Nanobody variants against flagellar assembly factor FliW

Target, flagellar assembly factor FliW from Chromatiaceae: MADEERIAAEAPEELTFPNGIPGFEDHTQYRLTYSDIEAGRVYRLQSCTSPDAIFTLVEPTLYSLNYELQLTDEEEALLQAEHPEQILVLLIVWKPETPSPDNPGLHANITGPILINAEKGLGLQKVIDNPKLALNISA

Starting nanobody, numbered sequentially along the chain: QLQLVESGGGLVQAGGSLRLSCTASGSTITMGWFRQGPGKEREFVAYIFTSDGKAYYADSVKGRFTISRDNAKNTLYLQMNSLKSEDTAVYYCAALDDNDIGGTVWGKGTRVTVSS

The two are predicted to dock like this:
Amino acid sequence: MADEERIAAEAPEELTFPNGIPGFEDHTQYRLTYSDIEAGRVYRLQSCTSPDAIFTLVEPTLYSLNYELQLTDEEEALLQAEHPEQILVLLIVWKPETPSPDNPGLHANITGPILINAEKGLGLQKVIDNPKLALNISA
Amino acid sequence: QLQLVESGGGLVQAGGSLRLSCTASGSTITMGWFRQGPGKEREFVAYIFTSDGKAYYADSVKGRFTISRDNAKNTLYLQMNSLKSEDTAVYYCAALDDNDIGGTVWGKGTRVTVSS
Repeated sequence: MADEERIAAEAPEELTFPNGIPGFEDHTQYRLTYSDIEAGRVYRLQSCTSPDAIFTLVEPTLYSLNYELQLTDEEEALLQAEHPEQILVLLIVWKPETPSPDNPGLHANITGPILINAEKGLGLQKVIDNPKLALNISA
Repeated sequence: QLQLVESGGGLVQAGGSLRLSCTASGSTITMGWFRQGPGKEREFVAYIFTSDGKAYYADSVKGRFTISRDNAKNTLYLQMNSLKSEDTAVYYCAALDDNDIGGTVWGKGTRVTVSS
């Protein structure tokens, strides 16, 4: 099972973002790796040509979020999506410079999830205009 | 917590060579070198993926610097050849911690001075 499908495998997975990522549109080649830590799985998406372009990603369940996304025809074509189980949904996270007692954890970009078809090696960032998704947010 | 300890900095004449080392106290996903020259912002130099050794370089150092890693010693190296005065900087080892959600972990730096 693990050897048949290398979704965010232990070895770096090469991914193409055909349109890049907003703000980094001229960079299309990335490597995806992950680590399992106490809090959950942490992914890193690093540009192969712009090492300063690195994104730390987590599954939405770390924030008790459940995304109910409908892909446009264009997004399905870009991802070569055949069925929904192929698509990994990840959130960009970062540590704030000045953590506070009221917000000691990671910040997440909940309106711009990264979508990855690991089977095809393709990705995109989906920008969500309507944040009225079904959400359960935990501290 | 992941700790990074750099060594190998010093004074060297232009055209000379120097080898920097960085030992990590734990497992890393990537390791690399950044540098900050006098009055300049910190800039990328080179980085390497721990799993397969794939390396990437800033254009300003391609052909002169070589990054490598000894997996058994958990040690990162930067071989710097054909040094120029512009290479004068504090060189920082940087790594992505295999066990942490956060961003880049930084060493304290090692100073390289290239004299003419």

All structures and binding outcomes here are computational predictions, not experimental measurements.

1. What happens when the binder changes from D to S at position 100? Result: Predicted affinity is about the same, and the starting design stays. Binder D100 forms a salt bridge with target K95 and a backbone hydrogen bond to target R44. Serine keeps only the backbone bond, and binder T30 also loses its packing against target Q46. The salt bridge therefore seems dispensable.

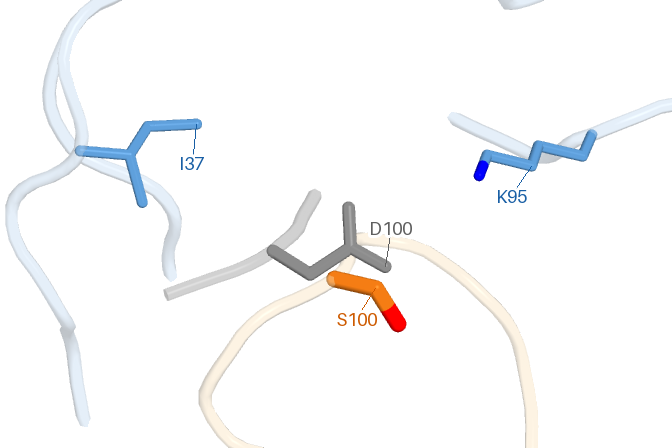
D to S at binder position 100, with the old side chain in gray, the new one in orange, and target I37 and K95 in blue. Here and below, any dashes link polar atoms that lie close in one sampled model; some don't hold up in repeat predictions, and the text doesn't count them.

2. What does T to Y at position 104 do? Result: Predicted affinity increases, making this variant the best design so far. Threonine has no consistent contact with the target. Tyrosine rests against target P51 and forms hydrogen bonds with that residue's backbone and with target Q46, while binder L96 also gains contact with Q46. The longer side chain probably helps by spanning a gap, offering a ring to the proline and a hydroxyl to polar partners.

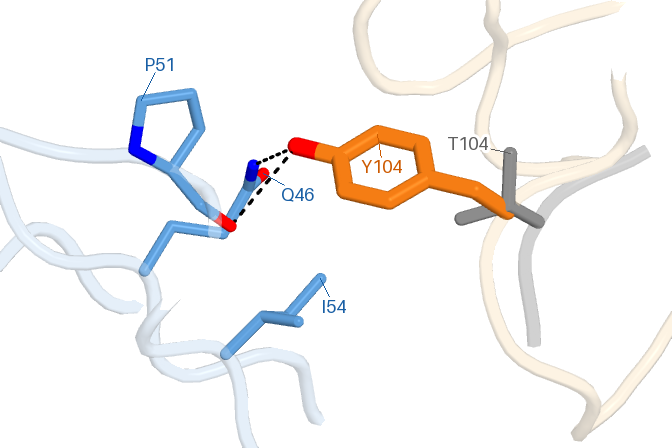
T to Y at binder position 104, with target Q46, P51 and I54.

3. How does D to E at position 98 fare? Result: There is little change in predicted affinity, and D98 is retained. Aspartate makes a salt bridge with target R6 and hydrogen bonds to target S35 through both side chain and backbone. Glutamate, one carbon longer, keeps the backbone bond and simply lies against S35. The lost polar contacts appear to contribute little, or the new packing offsets them.

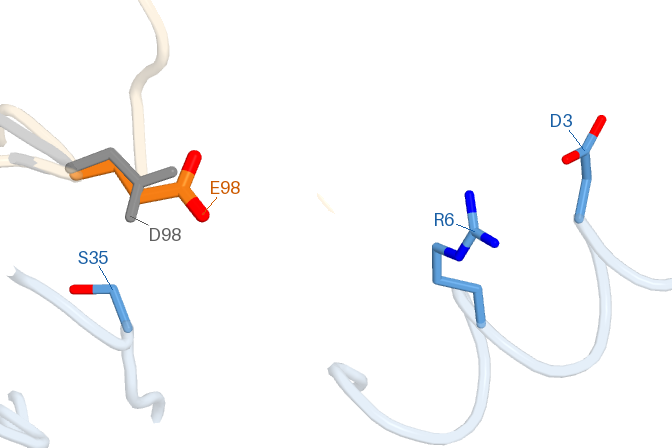
D to E at binder position 98, with target D3, R6 and S35.

4. What follows from D to Y at position 100? Result: Predicted affinity decreases, so D100 stays. Tyrosine gives up the salt bridge to target K95, packs against target S35, V42 and R44, and makes backbone hydrogen bonds to R44 and T56. Binder Y47 gains contact with target Q46, but binder F49 and L96 lose theirs, and binder I29 leaves target R44. Since serine loses the same salt bridge harmlessly, the likelier cause is a bulky ring unsettling the surrounding fit.

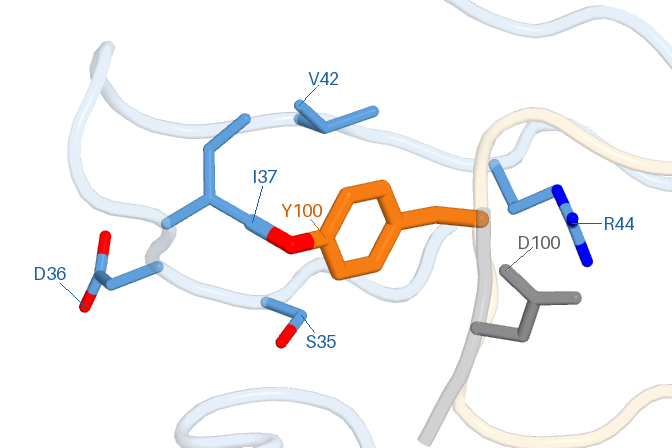
D to Y at binder position 100, with the old binder overlaid on the new pose beside target S35, D36, I37, V42 and R44.

5. What is the effect of D to I at position 97? Result: Predicted affinity decreases sharply, and the mutation is dropped. In the best design so far, D97 only grazes target R44, yet the isoleucine variant cannot be placed reliably on the target. So slight a contact does not explain the loss. Aspartate may support the shape of the binder's loop in a way that a branched, nonpolar residue cannot.

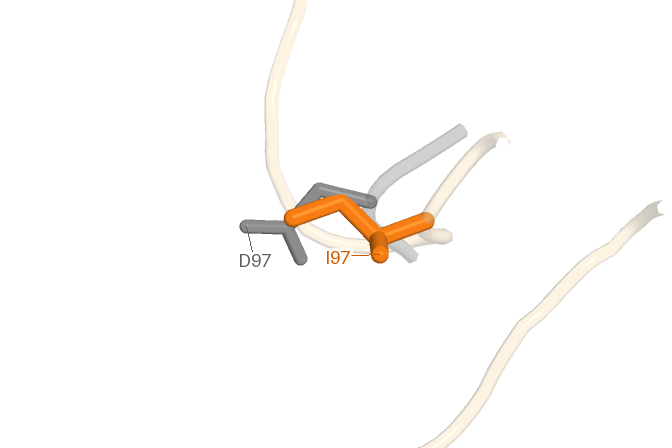
D to I at binder position 97, with no target residue near enough to be drawn.

6. What comes of F to L at position 49? Result: The variant shows a large decrease in predicted affinity and is set aside. Phenylalanine lies across target R31, T33 and Q46, all in strands, whereas leucine yields no dependable model of the complex. A broad, flat ring probably covers this surface in a way that the smaller, branched side chain cannot.

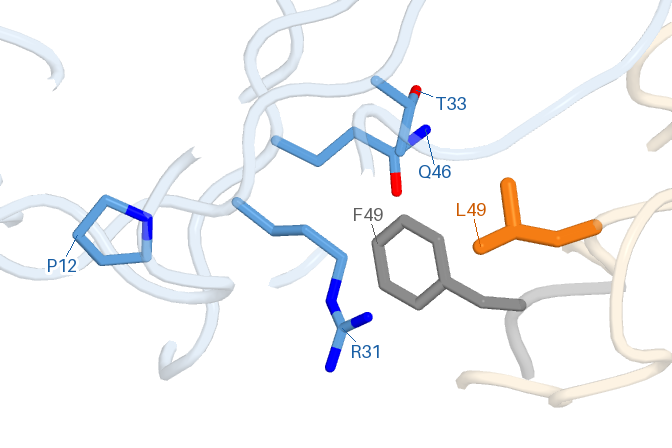
F to L at binder position 49, with target P12, R31, T33 and Q46.

7. How does the design respond to T to S at position 30? Result: Predicted affinity holds roughly steady, and T30 remains. Threonine forms a hydrogen bond with target Q46, which serine hardly reaches. Meanwhile, binder Y47 gains packing against Q46, and binder K54 loses packing against target R31. A small polar residue seems sufficient here, even without the hydrogen bond.

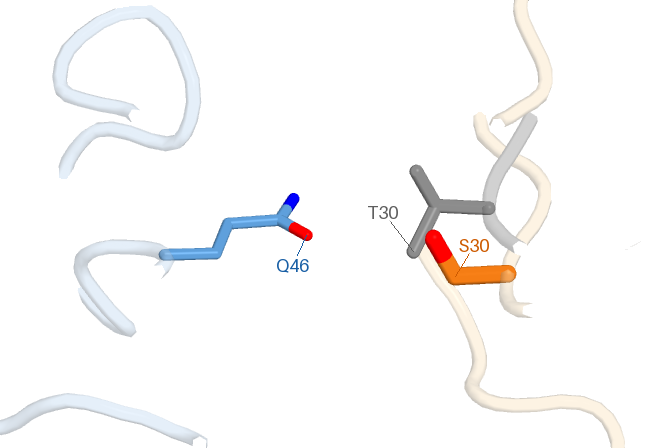
T to S at binder position 30, with target Q46.

8. What does Y to S at position 47 do? Result: Predicted affinity decreases greatly, so the tyrosine is kept. Binder Y47 sits against target P51 and forms a hydrogen bond with the backbone of target S47. The replacement only brushes P51, and binder L96 loses contact with target Q46. Serine also carries a hydroxyl, but it is apparently too short to deliver it and has no ring to lay against the proline.

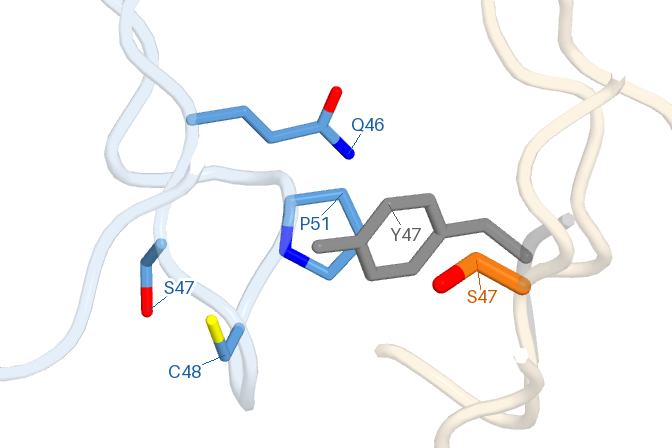
Y to S at binder position 47, with target Q46, S47, C48 and P51.

9. What happens with K to E at position 54? Result: A steep decrease in predicted affinity leaves K54 in place. Both side chains lie against target R31, but lysine forms a salt bridge with target E14, whereas glutamate brings a second negative charge close to it. Repulsion is the likely cause. Elsewhere, binder Y47 gains contact with target Q46 as binder L96 loses it.

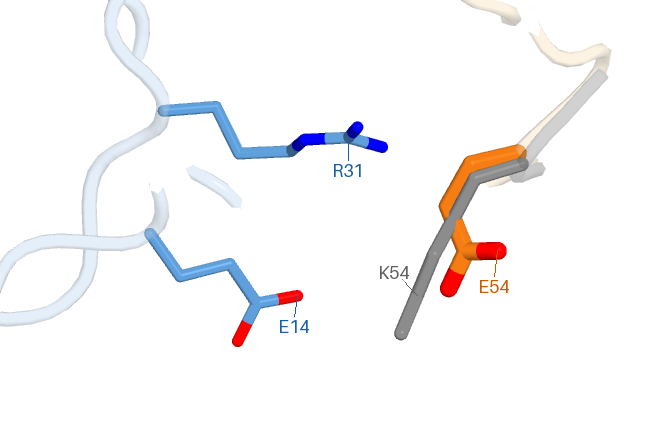
K to E at binder position 54, with target E14 and R31.

10. How does L to I at position 96 fare? Result: Predicted affinity is essentially unchanged, and L96 stays. Leucine contacts target R44, Q46 and I54, and isoleucine keeps R44 and I54. The two are nonpolar and equal in size, and the site appears to tolerate their different branching.

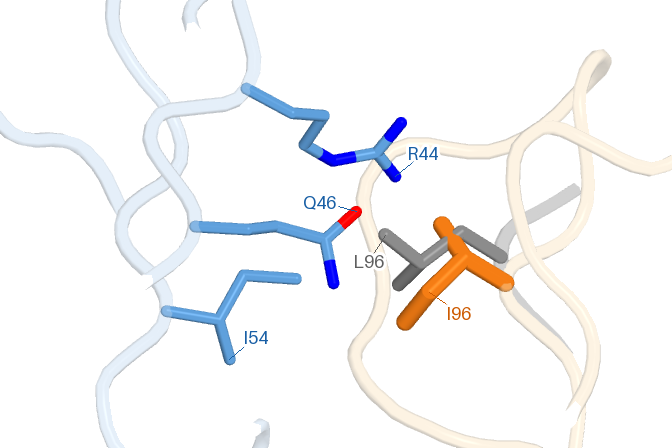
L to I at binder position 96, with target R44, Q46 and I54.

11. What follows from F to W at position 49? Result: The mutation increases predicted affinity and joins Y104 in the best design so far. Tryptophan keeps the contacts with target R31, T33 and Q46 and extends to target P12. Binder Y47 gains contact with target Q46 while binder L96 loses it, binder I29 leaves target T33, and binder D98 loses its backbone bond to target S35. The wider aromatic surface plausibly outweighs these losses.

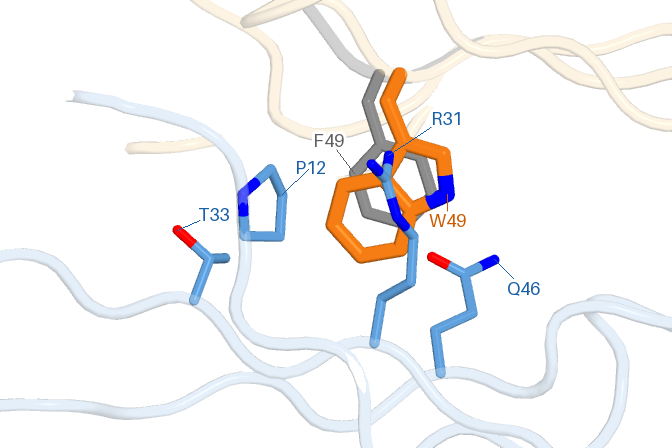
F to W at binder position 49, with target P12, R31, T33 and Q46.

12. What is the effect of L to Y at position 96? Result: Predicted affinity decreases, and leucine is retained. L96 now packs only against target I54. Tyrosine adds contact with target R44 and a hydrogen bond to target T56, and binder Y104 gains contact with target D52. However, backbone hydrogen bonds from binder I101 to target T56 and binder G102 to target R44 disappear. The ring may win its contacts by displacing the neighboring loop.

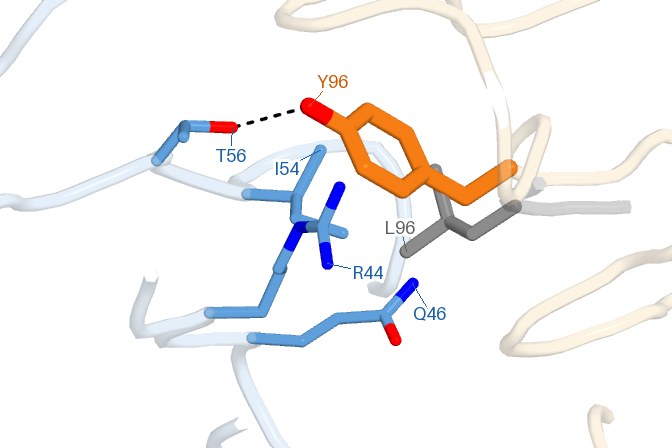
L to Y at binder position 96, with target R44, Q46, I54 and T56.

13. What comes of W to Y at position 49? Result: This mutation decreases predicted affinity, so W49 stays. Tyrosine still covers target R31 and T33 but loses P12 and Q46. Binder T30 also loses its hydrogen bond to target Q46, and binder Y104 its packing against target I54. Together with the other variants here, this suggests that the extent of the ring matters as well as its presence.

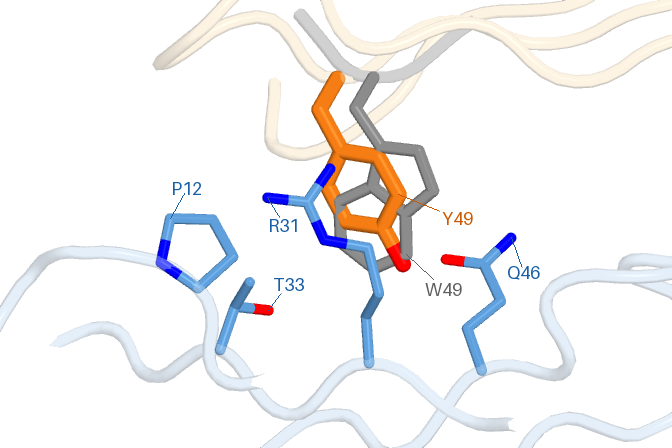
W to Y at binder position 49, with target P12, R31, T33 and Q46.

14. How does the design respond to T to L at position 30? Result: Predicted affinity decreases sharply, and the variant is discarded. Threonine both touches target Q46 and forms a hydrogen bond with it, while leucine gives no trustworthy bound arrangement. Because serine is tolerated without that bond, the problem is more likely a larger, nonpolar side chain crowding a polar spot.

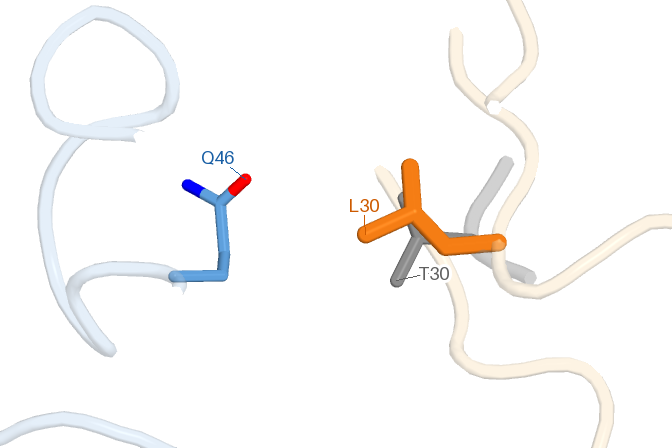
T to L at binder position 30, with target Q46.

15. What does I to L at position 101 do? Result: Predicted affinity decreases, leaving I101 in place. Both residues contact target T56 and L106 and make a backbone hydrogen bond to T56, but leucine trades target K95 for V42. Binder F44 and L96 also gain contacts with target S50 and R44, respectively. These changes do not clearly explain the outcome, although isoleucine's branching near the backbone may suit the loop better.

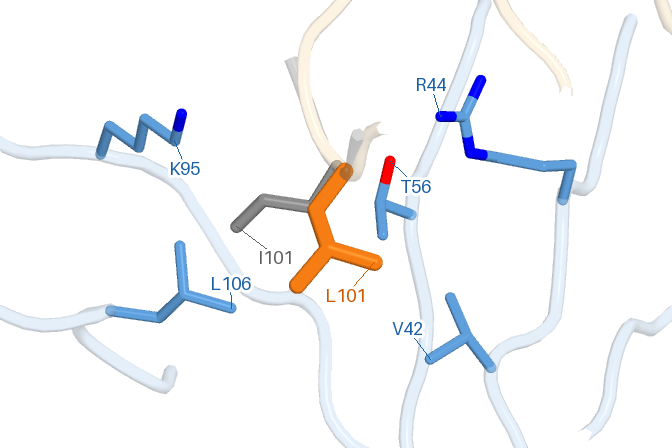
I to L at binder position 101, with target V42, R44, T56, K95 and L106.

16. What happens with G to L at position 102? Result: An increase in predicted affinity makes this the best design so far. Glycine offers only a backbone hydrogen bond to target R44. Leucine instead nestles against target T56, W94 and K95, while binder I101 and G103 take up backbone bonds to R44 and binder L96 packs against it. Binder D100 loses its salt bridge, and I101 its packing against target T56 and K95. The new nonpolar contact and rearranged backbone bonds probably more than compensate.

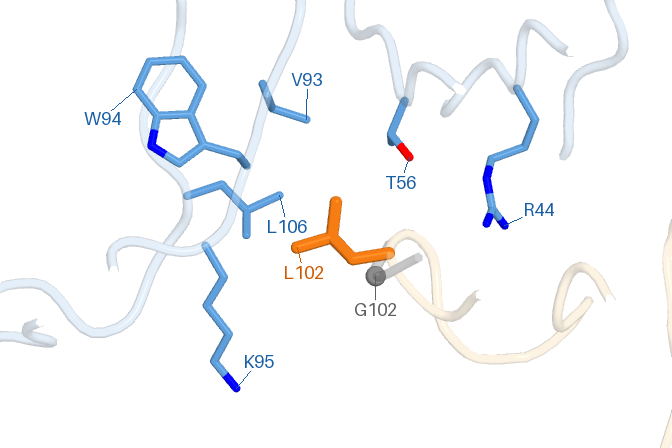
G to L at binder position 102, with target R44, T56, V93, W94, K95 and L106.

17. With binder L102 present, how does L to Y at position 96 fare? Result: Predicted affinity again decreases, and L96 is kept. Tyrosine preserves leucine's contacts with target R44 and I54 and adds a hydrogen bond to target T56. Binder D98 gains a backbone bond to target R44, but binder I101 and G103 lose theirs. In both settings, the ring appears to disturb the loop's backbone bonding.

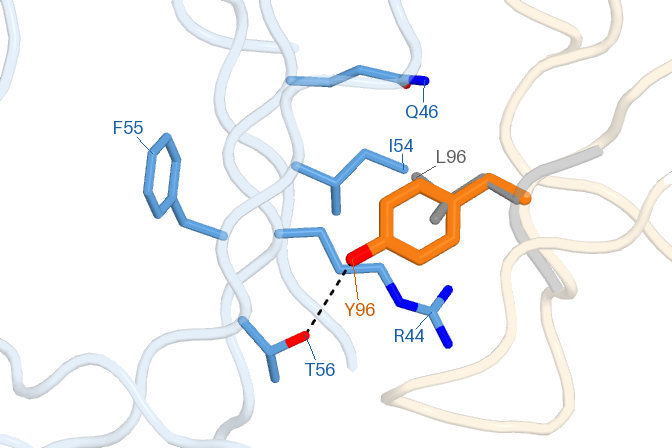
L to Y at binder position 96, with target R44, Q46, I54, F55 and T56.

The best design overall is variant 16, which combines T to Y at position 104, F to W at position 49 and G to L at position 102. Its predicted affinity is far higher than that of the start, and its interface is modelled with confidence.

Final sequence: QLQLVESGGGLVQAGGSLRLSCTASGSTITMGWFRQGPGKEREFVAYIWTSDGKAYYADSVKGRFTISRDNAKNTLYLQMNSLKSEDTAVYYCAALDDNDILGYVWGKGTRVTVSS

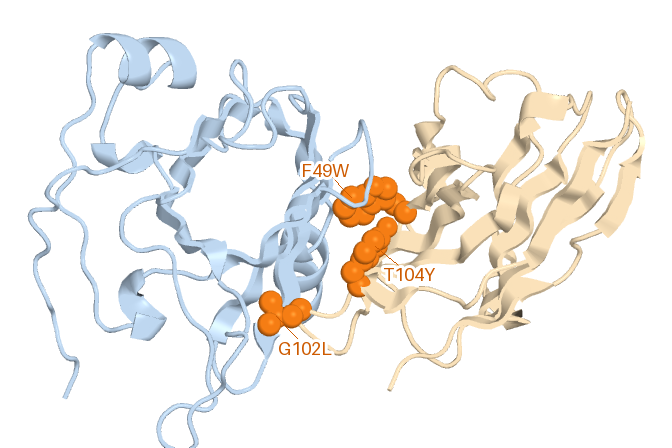
The whole final complex, with the target in pale blue, the binder in pale orange and side chains that differ from the start as orange spheres.

Against FliW, the predictions favor aromatic side chains at three binder positions. W49 covers target P12, R31, T33 and Q46. Y47 lies against target P51 and bonds to the backbone of target S47, while Y104 rests on target D52 and I54 in the final complex. They also favor aliphatic residues nearby: leucine or isoleucine at binder position 96, isoleucine at 101, and leucine at 102 against target T56, W94 and K95. Backbone hydrogen bonds from this loop to target R44 and T56 appear worth preserving.

Elsewhere on the binder, the predictions favor a small polar residue at 30, aspartate over isoleucine at 97, and lysine over a negative charge at 54, near target E14. Glutamate at 98 and serine at 100 are tolerated. The changes to avoid are removing the ring at 47 or 49 and adding bulk at 30, 96 or 100, even where the larger side chain makes more contacts of its own.